Tuning a nanobody against a ChrR-like cupin

The target is a ChrR-like cupin domain-containing protein from Pseudomonadota.

Target sequence: MLALAASAALAGGVEIVSPDSLHWRGEPAAPGAVVAVVHGDPRTGPYVIRARFEQGARSAPHRHPDTRTITVLKGRYFFATGTRFDPRALEGHGPGTLLVVPAGTPHFSSAPEGEVIVQESGDGPTALEPVAQP

Starting nanobody, numbered sequentially along the chain: QVQLVESGGGLVQSGDSLRLSCTASGRPISGLYLGWYRQAPGKRRELVADIDIDGNINYADSVKGRFTISRDNTKDTVYLQMNSLKPEDTAVYYCNAEPRGTYPFYWGKGTQVTVSS

Backbone model:
């Protein structure tokens, strides 16, 4: 380990996270999607995470206990509010788009046109809260 | 999908013991990272103890030697044995389940523990 580089980063209080340093892990409930924690701890407080969706991946209806800010980094992110997955309700959003999803809002998403990367942040604690299907 | 229900909270005096339980449904706990967190009014939620799928355990420094996390995979239940309780342990205690040891994860609704002096 380069002691000077680690000390300089800690001394300045600035934390720099390279995309190549991210630890991506799959989620069985969303096949074709992987998630990485970029900064902070979503269990306890403020956080930044990224989700990467391969083409065709879907995220079923769910909600979060905190407000989540979603920034599209790559691809076209298809998103809609609602309690049942409905492809006709989805609208696509390109890189640079910011979505602010209020706490408790049921929503779903997909990546029908190709790979999508989004960055998501919130004040936490957060969770995945599935929407019960009648 | 995982649903978590905590129980065992209550009002006790300093020095008492309590045992919290968290029962999971929707999938077996044997494949889950499990933990207990707590949140006092006006404070951030904090780790109390966690246990991974291999049985490795971590404790917050403030509870080491007093609290014990354990799991019973046959009952889909995780426990927190809390001994030598102090007023500063007063909080809502939440059960956490993480299928992959990271987000996404699931919380129970919490159980209140109040420790009077």
């Amino acid at each position: 380990m380069l002691a000077l580089a680690a000390s300089a980063a800690l001394a300045g209080g600035v934390e720099i996270v390279s995309p190549d340093s991210l630890h991506w892990r799959g989620e069985p409930a969303a096949p074709g999607a992987v998630v990485a924690v970029v900064h902070g701890d979503p269990r306890t407080g403020p956080y930044v995470i990224r989700a990467r969706f391969e083409q065709g991946a879907r995220s079923a209806p769910h909600r979060h206990p905190d407000t989540r800010t979603i920034t599209v980094l790559k691809g076209r992110y298809f998103f809609a509010t609602g309690t049942r997955f409905d492809p006709r309700a989805l609208e696509g959003h390109g890189p640079g788009t910011l979505l602010v999803v209020p706490a408790g809002t049921p929503h779903f998403s997909s990546a029908p046109e190709g790979e999508v990367i989004v960055q998501e942040s919130g004040d936490g604690p957060t969770a995945l809260e599935p929407v019960a299907q009648p | 999908q995982v649903q978590l229900v905590e129980s065992g909270g209550g009002l006790v005096q300093s020095g008492d013991s309590l045992r919290l339980s968290c029962t999971a449904s929707g999938r077996p706990i044997s494949g889950l990272y499990l933990g207990w967190y707590r949140q006092a009014p006006g404070k951030r939620r904090e780790l109390v103890a966690d246990i991974d799928i291999d049985g490795n355990i971590n404790y917050a420094d403030s509870v080491k030697g007093r609290f014990t996390i354990s799991r019973d995979n046959t009952k889909d239940t995780v426990y927190l044995q809390m001994n030598s309780l102090k007023p500063e342990d007063t909080a809502v205690y939440y059960c956490n389940a993480e299928p992959r040891g990271t987000y996404p994860f699931y919380w129970g609704k919490g159980t209140q523990v109040t420790v009077s002096s």

All structures and outcomes here are computed predictions, and real binding may differ.

Trial 1 made the change F105W in the binder's CDR3 loop. Phe105 lay against target Pro42, Arg43, Thr126 and Ala127 and formed a backbone hydrogen bond with Leu128. Predicted binding was greatly reduced. The model could not place the variant reliably, perhaps because the larger indole crowded this site.

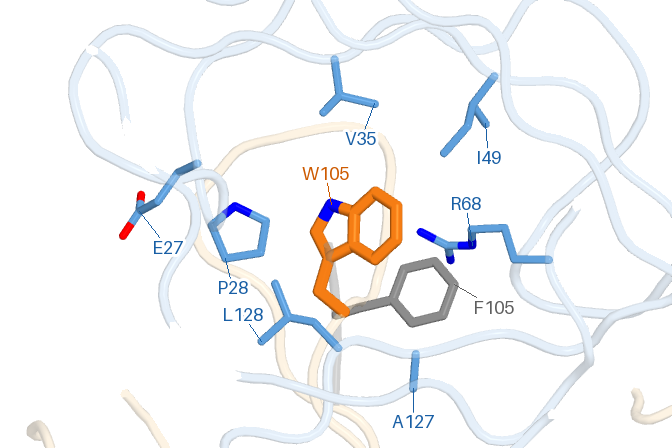
F105W near target Val35, Ile49 and Leu128, with the old side chain gray, the new one orange and target residues blue. Throughout, dashed lines are the polar contacts of just the one model drawn; the discussion ignores those that don't recur across predictions.

Trial 2 tested Y103H on the starting design. Binder Tyr103, also in CDR3, touched target Ile49, Arg68, Thr126 and Ala127 and hydrogen-bonded to His64 and Arg68. Computed binding went down sharply. No dependable binding position emerged; the shorter histidine may have been unable to reach tyrosine's partners.

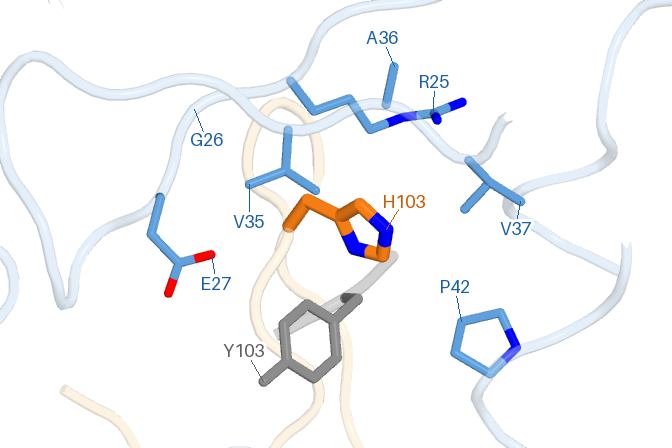
Y103H with target Glu27, Val35, Val37 and Pro42.

Trial 3 replaced the same tyrosine, with the same contacts, through Y103R. This variant was far less likely to bind, by the model. Its placement was uncertain too. Arginine is long, but it lacks an aromatic ring and may have brought positive charge too near target Arg68.

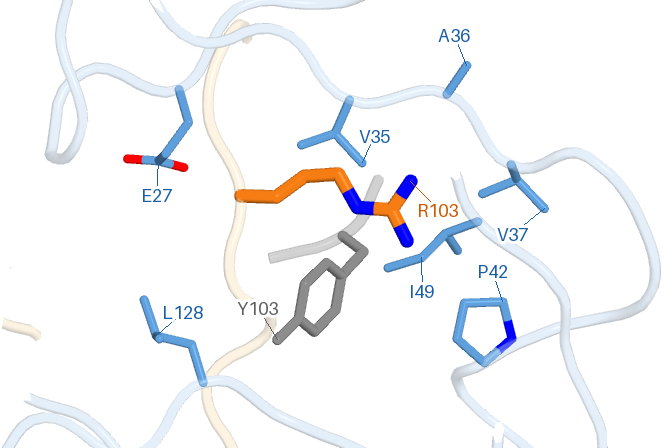
Y103R laid onto the earlier pose, with target Glu27, Val35, Ile49 and Leu128.

Trial 4 introduced R100N in CDR3. Binder Arg100 rested against target Gly26 and Pro28, hydrogen-bonded to the Gly26 backbone, and used its own backbone to bond with Arg25. Predicted binding was improved, and this became the running best. Asn100 kept a hydrogen bond to Gly26 and lay against Arg25. A short, neutral amide plausibly supplied that bond without holding a flexible positive side chain beside the target's arginine.

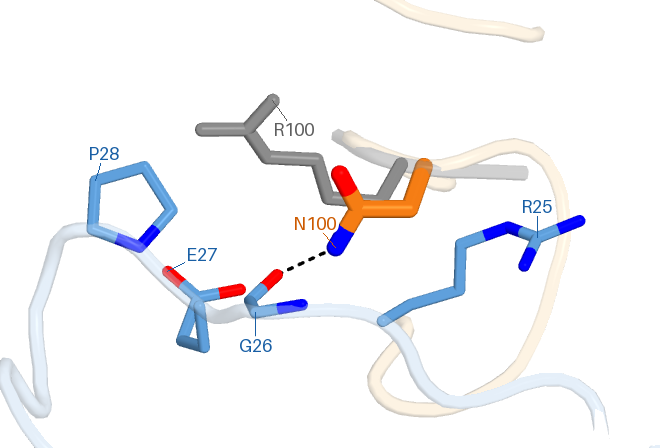
R100N beside target Arg25, Gly26, Glu27 and Pro28.

Trial 5 added P99H to the running best. Binder Pro99, early in CDR3, only grazed target Glu27. The result was a poorer predicted binder. His99 did gain contact with target Pro28, so the contacts do not explain the loss. Proline restricts the backbone and may have been holding the loop in shape.

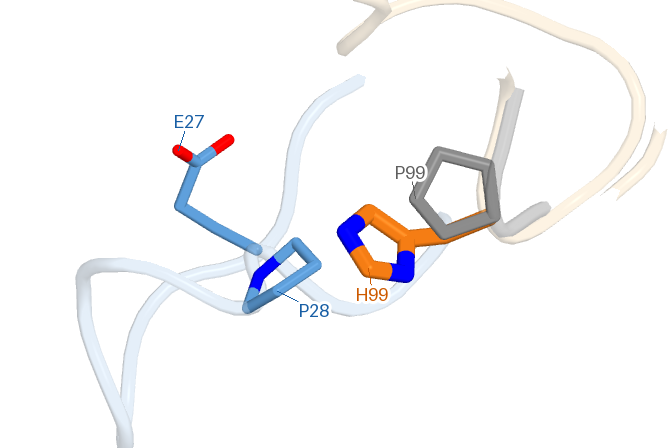
P99H next to target Glu27 and Pro28.

Trial 6 tried Y103I. In the running best, binder Tyr103 sat among target Val35, Pro42, Ile49, Thr126 and Ala127, with a hydrogen bond to Arg68. The change was predicted to destabilize the complex. Ile103 touched Val35, Val37, Pro42 and Ile49 but gave up the other partners, and binder Gln1 left target Pro130. Isoleucine apparently suited the nonpolar part of the site while offering nothing to its polar groups.

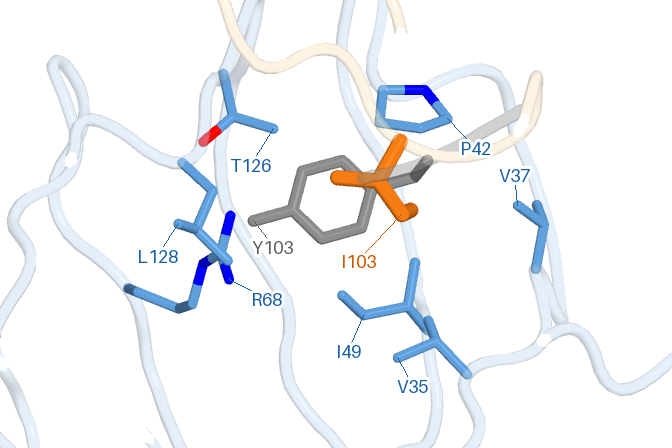
Y103I among target Val35, Val37, Pro42, Ile49 and Arg68.

Trial 7 made Y103K, again removing the tyrosine that linked those nonpolar target residues with Arg68. Computed binding fell steeply. The model found no convincing arrangement. Together with the arginine variant, this suggested that a long, positive side chain was ill suited to the site.

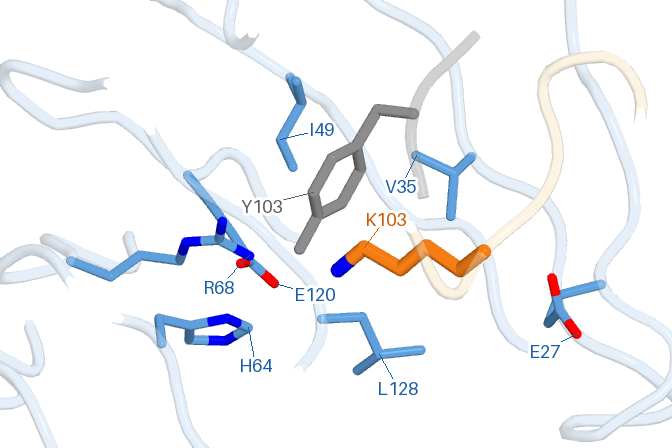
Y103K laid onto the earlier pose, with target Ile49, His64, Arg68 and Glu120.

Trial 8 revisited F105W, now alongside Asn100. Binder Phe105 still touched target Pro42, Arg43, Thr126 and Ala127 and shared a backbone bond with Leu128. The variant was a much poorer predicted binder. Trp105 kept that bond and reached Ile49, but lost Arg43 and Ala127. Meanwhile, binder Tyr103 lost its hold on target Arg68, Thr126 and Ala127, suggesting that the bulkier ring displaced its neighbor.

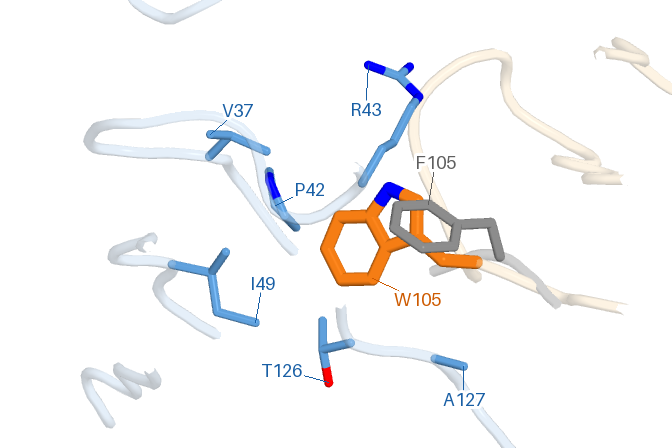
F105W with target Pro42, Arg43, Ile49, Thr126 and Ala127.

Trial 9 combined two CDR3 changes, N100D and T102V. Binder Asn100 and Thr102 both touched target Arg25, and Asn100 hydrogen-bonded to the Gly26 backbone. The pair was predicted to destabilize the complex severely. No trustworthy pose remained. Both changes kept roughly the same shape while removing a side-chain hydrogen-bond donor, but their effects could not be separated.

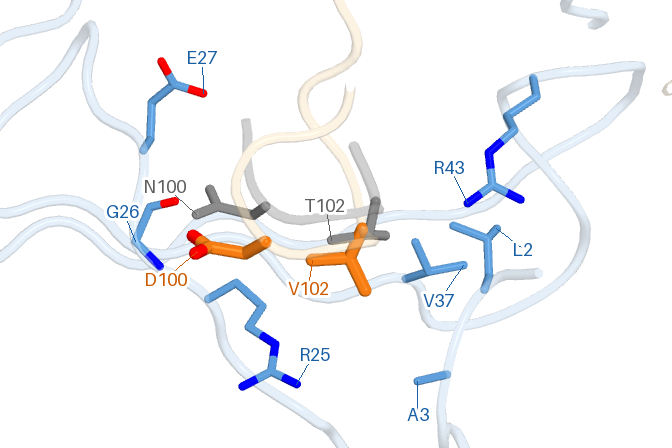
N100D and T102V near target Arg25, Gly26, Glu27 and Arg43.

Trial 10 changed only binder Thr102, which leaned on target Arg25, through T102P. By the model, this design was much less likely to bind. It could not be positioned with confidence. Proline removes both the hydroxyl and the backbone NH, and may have forced an unsuitable bend in the loop.

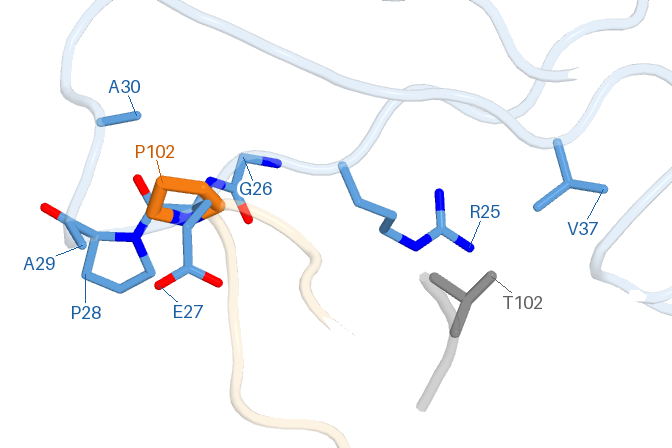
T102P laid onto the earlier pose, with target Arg25, Gly26, Glu27 and Pro28.

Trial 11 tested P104Y, at a binder CDR3 proline that touched target Glu27 and Leu128. Predicted binding dropped a long way. The variant's position on the target was unresolved. Losing proline's rigidity, adding a large ring, or both could have disrupted the loop.

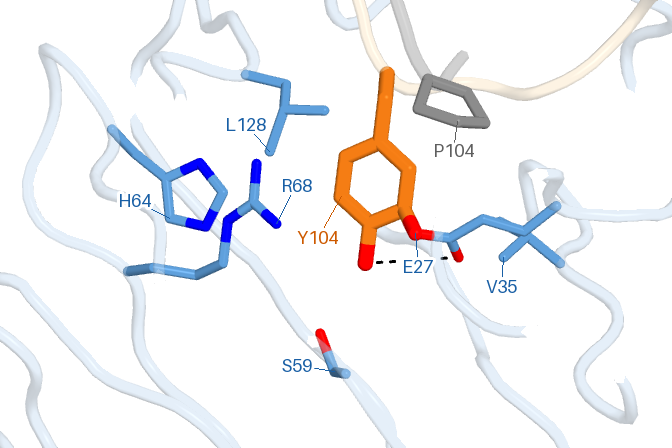
P104Y with target Glu27, His64, Arg68 and Leu128.

Trial 12 returned to Y103H, this time with Asn100 present. Binder Tyr103 contacted target Val35, Pro42, Ile49, Thr126 and Ala127 and bonded to Arg68. Computed binding went up, giving a new running best. The binder settled differently, with His103 hydrogen-bonding to target Glu27 and touching Val35, Pro42 and Leu128. The backbones of binder Asn100 and Thr102 gained bonds to target Arg25 and Arg43, respectively, although some contacts were lost, including binder Gln1 with target Pro130.

The loop had in effect slid by a residue. Binder Pro104 took over Phe105's place against target Pro42, Arg43 and Ala127 and its backbone bond with Leu128, while Phe105 moved toward Ala29 and Pro130. This design differed from that of trial 2 only at position 100, so histidine's benefit appeared to depend on Asn100, which perhaps permitted the rearrangement.

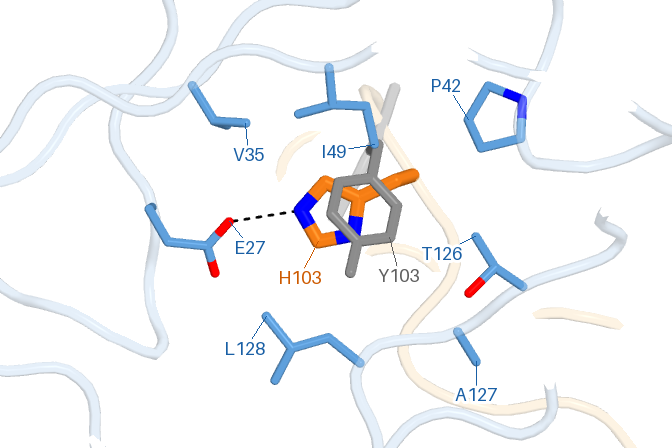
Y103H with target Glu27, Val35, Pro42 and Leu128.

Trial 13 paired N100D with P104S. Binder Asn100 bonded to target Arg25 and Gly26 and touched Pro28, while Pro104 held its newly acquired site beside Arg43 and Leu128. Predicted binding was heavily reduced. The binder moved again: Asp100 had no persistent partner, and Ser104 traded proline's contacts for a hydrogen bond to target Glu27. Binder Glu98 and Gly101 lost contacts with target Arg43, and new interactions elsewhere did not compensate. A negative charge near Glu27 or a looser backbone could have been responsible; neither change was tested alone.

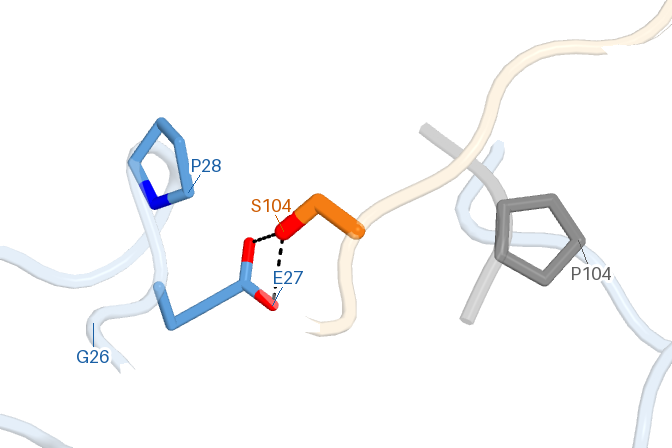
P104S, with the old binder laid onto the new pose, beside target Gly26, Glu27 and Pro28.

Trial 14 made F105Y and Y106W together. Binder Phe105 now lay against target Glu27, Pro28, Ala29, Leu128 and Pro130, and Tyr106 touched Pro130. The pair was predicted to stabilize the complex and became the running best. Tyr105 hydrogen-bonded to Glu27 and the Ala29 backbone while staying against Leu128 and Pro130. Trp106 remained on Pro130, and binder Trp107 gained contact with target Pro125. The added hydroxyl and the broader ring could each have helped, so neither can take sole credit.

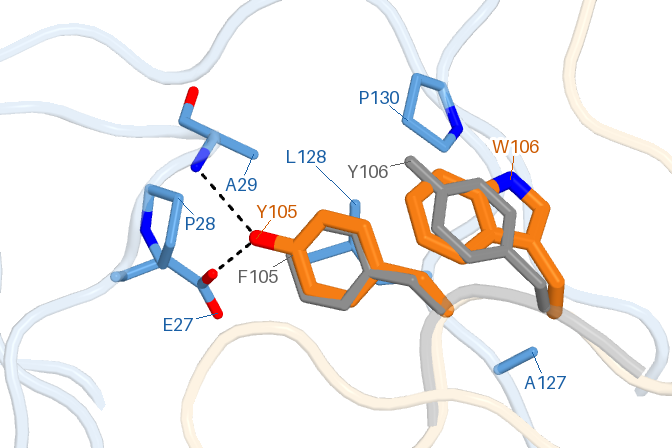
F105Y and Y106W with target Glu27, Ala29, Leu128 and Pro130.

Trial 15 tried P99S, where binder Pro99 only brushed target Pro28. Computed binding went down markedly. Ser99 made fuller contact with Pro28, so the contacts again offered no explanation. As with histidine here, losing proline's backbone constraint was a plausible cause.

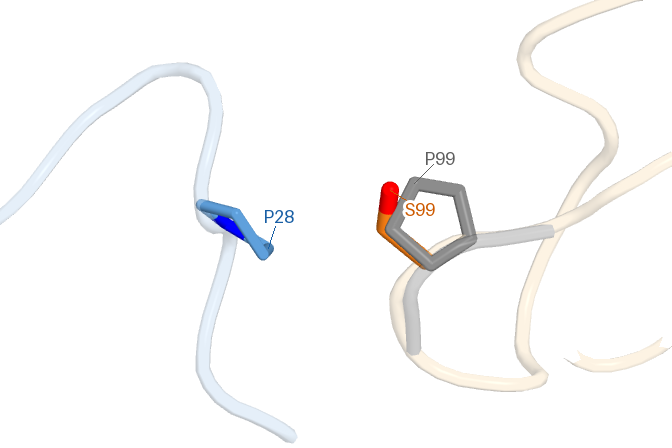
P99S beside target Pro28.

The best design overall was that of trial 14, carrying R100N, Y103H, F105Y and Y106W. It was a far better predicted binder than the start, with a confidently modelled interface.

Its sequence: QVQLVESGGGLVQSGDSLRLSCTASGRPISGLYLGWYRQAPGKRRELVADIDIDGNINYADSVKGRFTISRDNTKDTVYLQMNSLKPEDTAVYYCNAEPNGTHPYWWGKGTQVTVSS

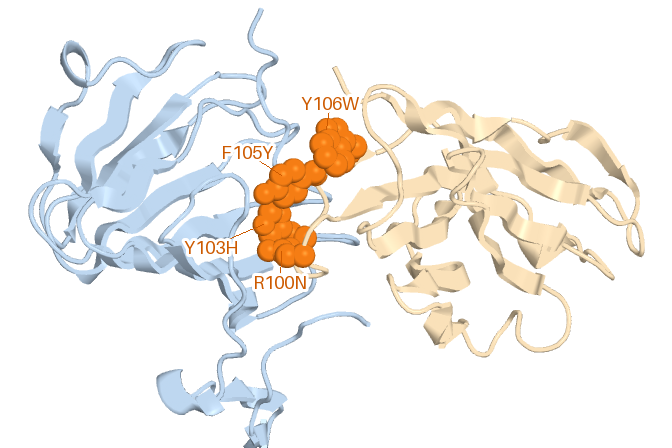
The whole final complex, with the target pale blue, the binder pale orange and the side chains that differ from the start as orange spheres.

For this target, the predictions favor an interface carried mainly by CDR3. Target Arg43 is a hub, forming a salt bridge with binder Glu98, bonding to the backbones of Gly101 and Thr102, and touching framework Tyr37 and Trp107; of these, only Thr102 was varied. The target's Arg25 to Ala29 loop suits neutral hydrogen-bonding side chains: asparagine at binder position 100, histidine at 103 when that asparagine is present, and tyrosine at 105. Target Pro125 to Pro130 suits rings, supplied by binder Pro104, Tyr105, Trp106 and Trp107, with the Pro104 backbone bonding to Leu128.

The predictions also favor keeping the binder's prolines at 99 and 104, even though Pro99 makes little contact. They argue against arginine, lysine or isoleucine at 103, proline at 102 and, at least in the original loop arrangement, tryptophan at 105. Aspartate at 100 is suspect, though it was only tried with other changes. Because the loop can slide, a change is best judged together with its neighbors.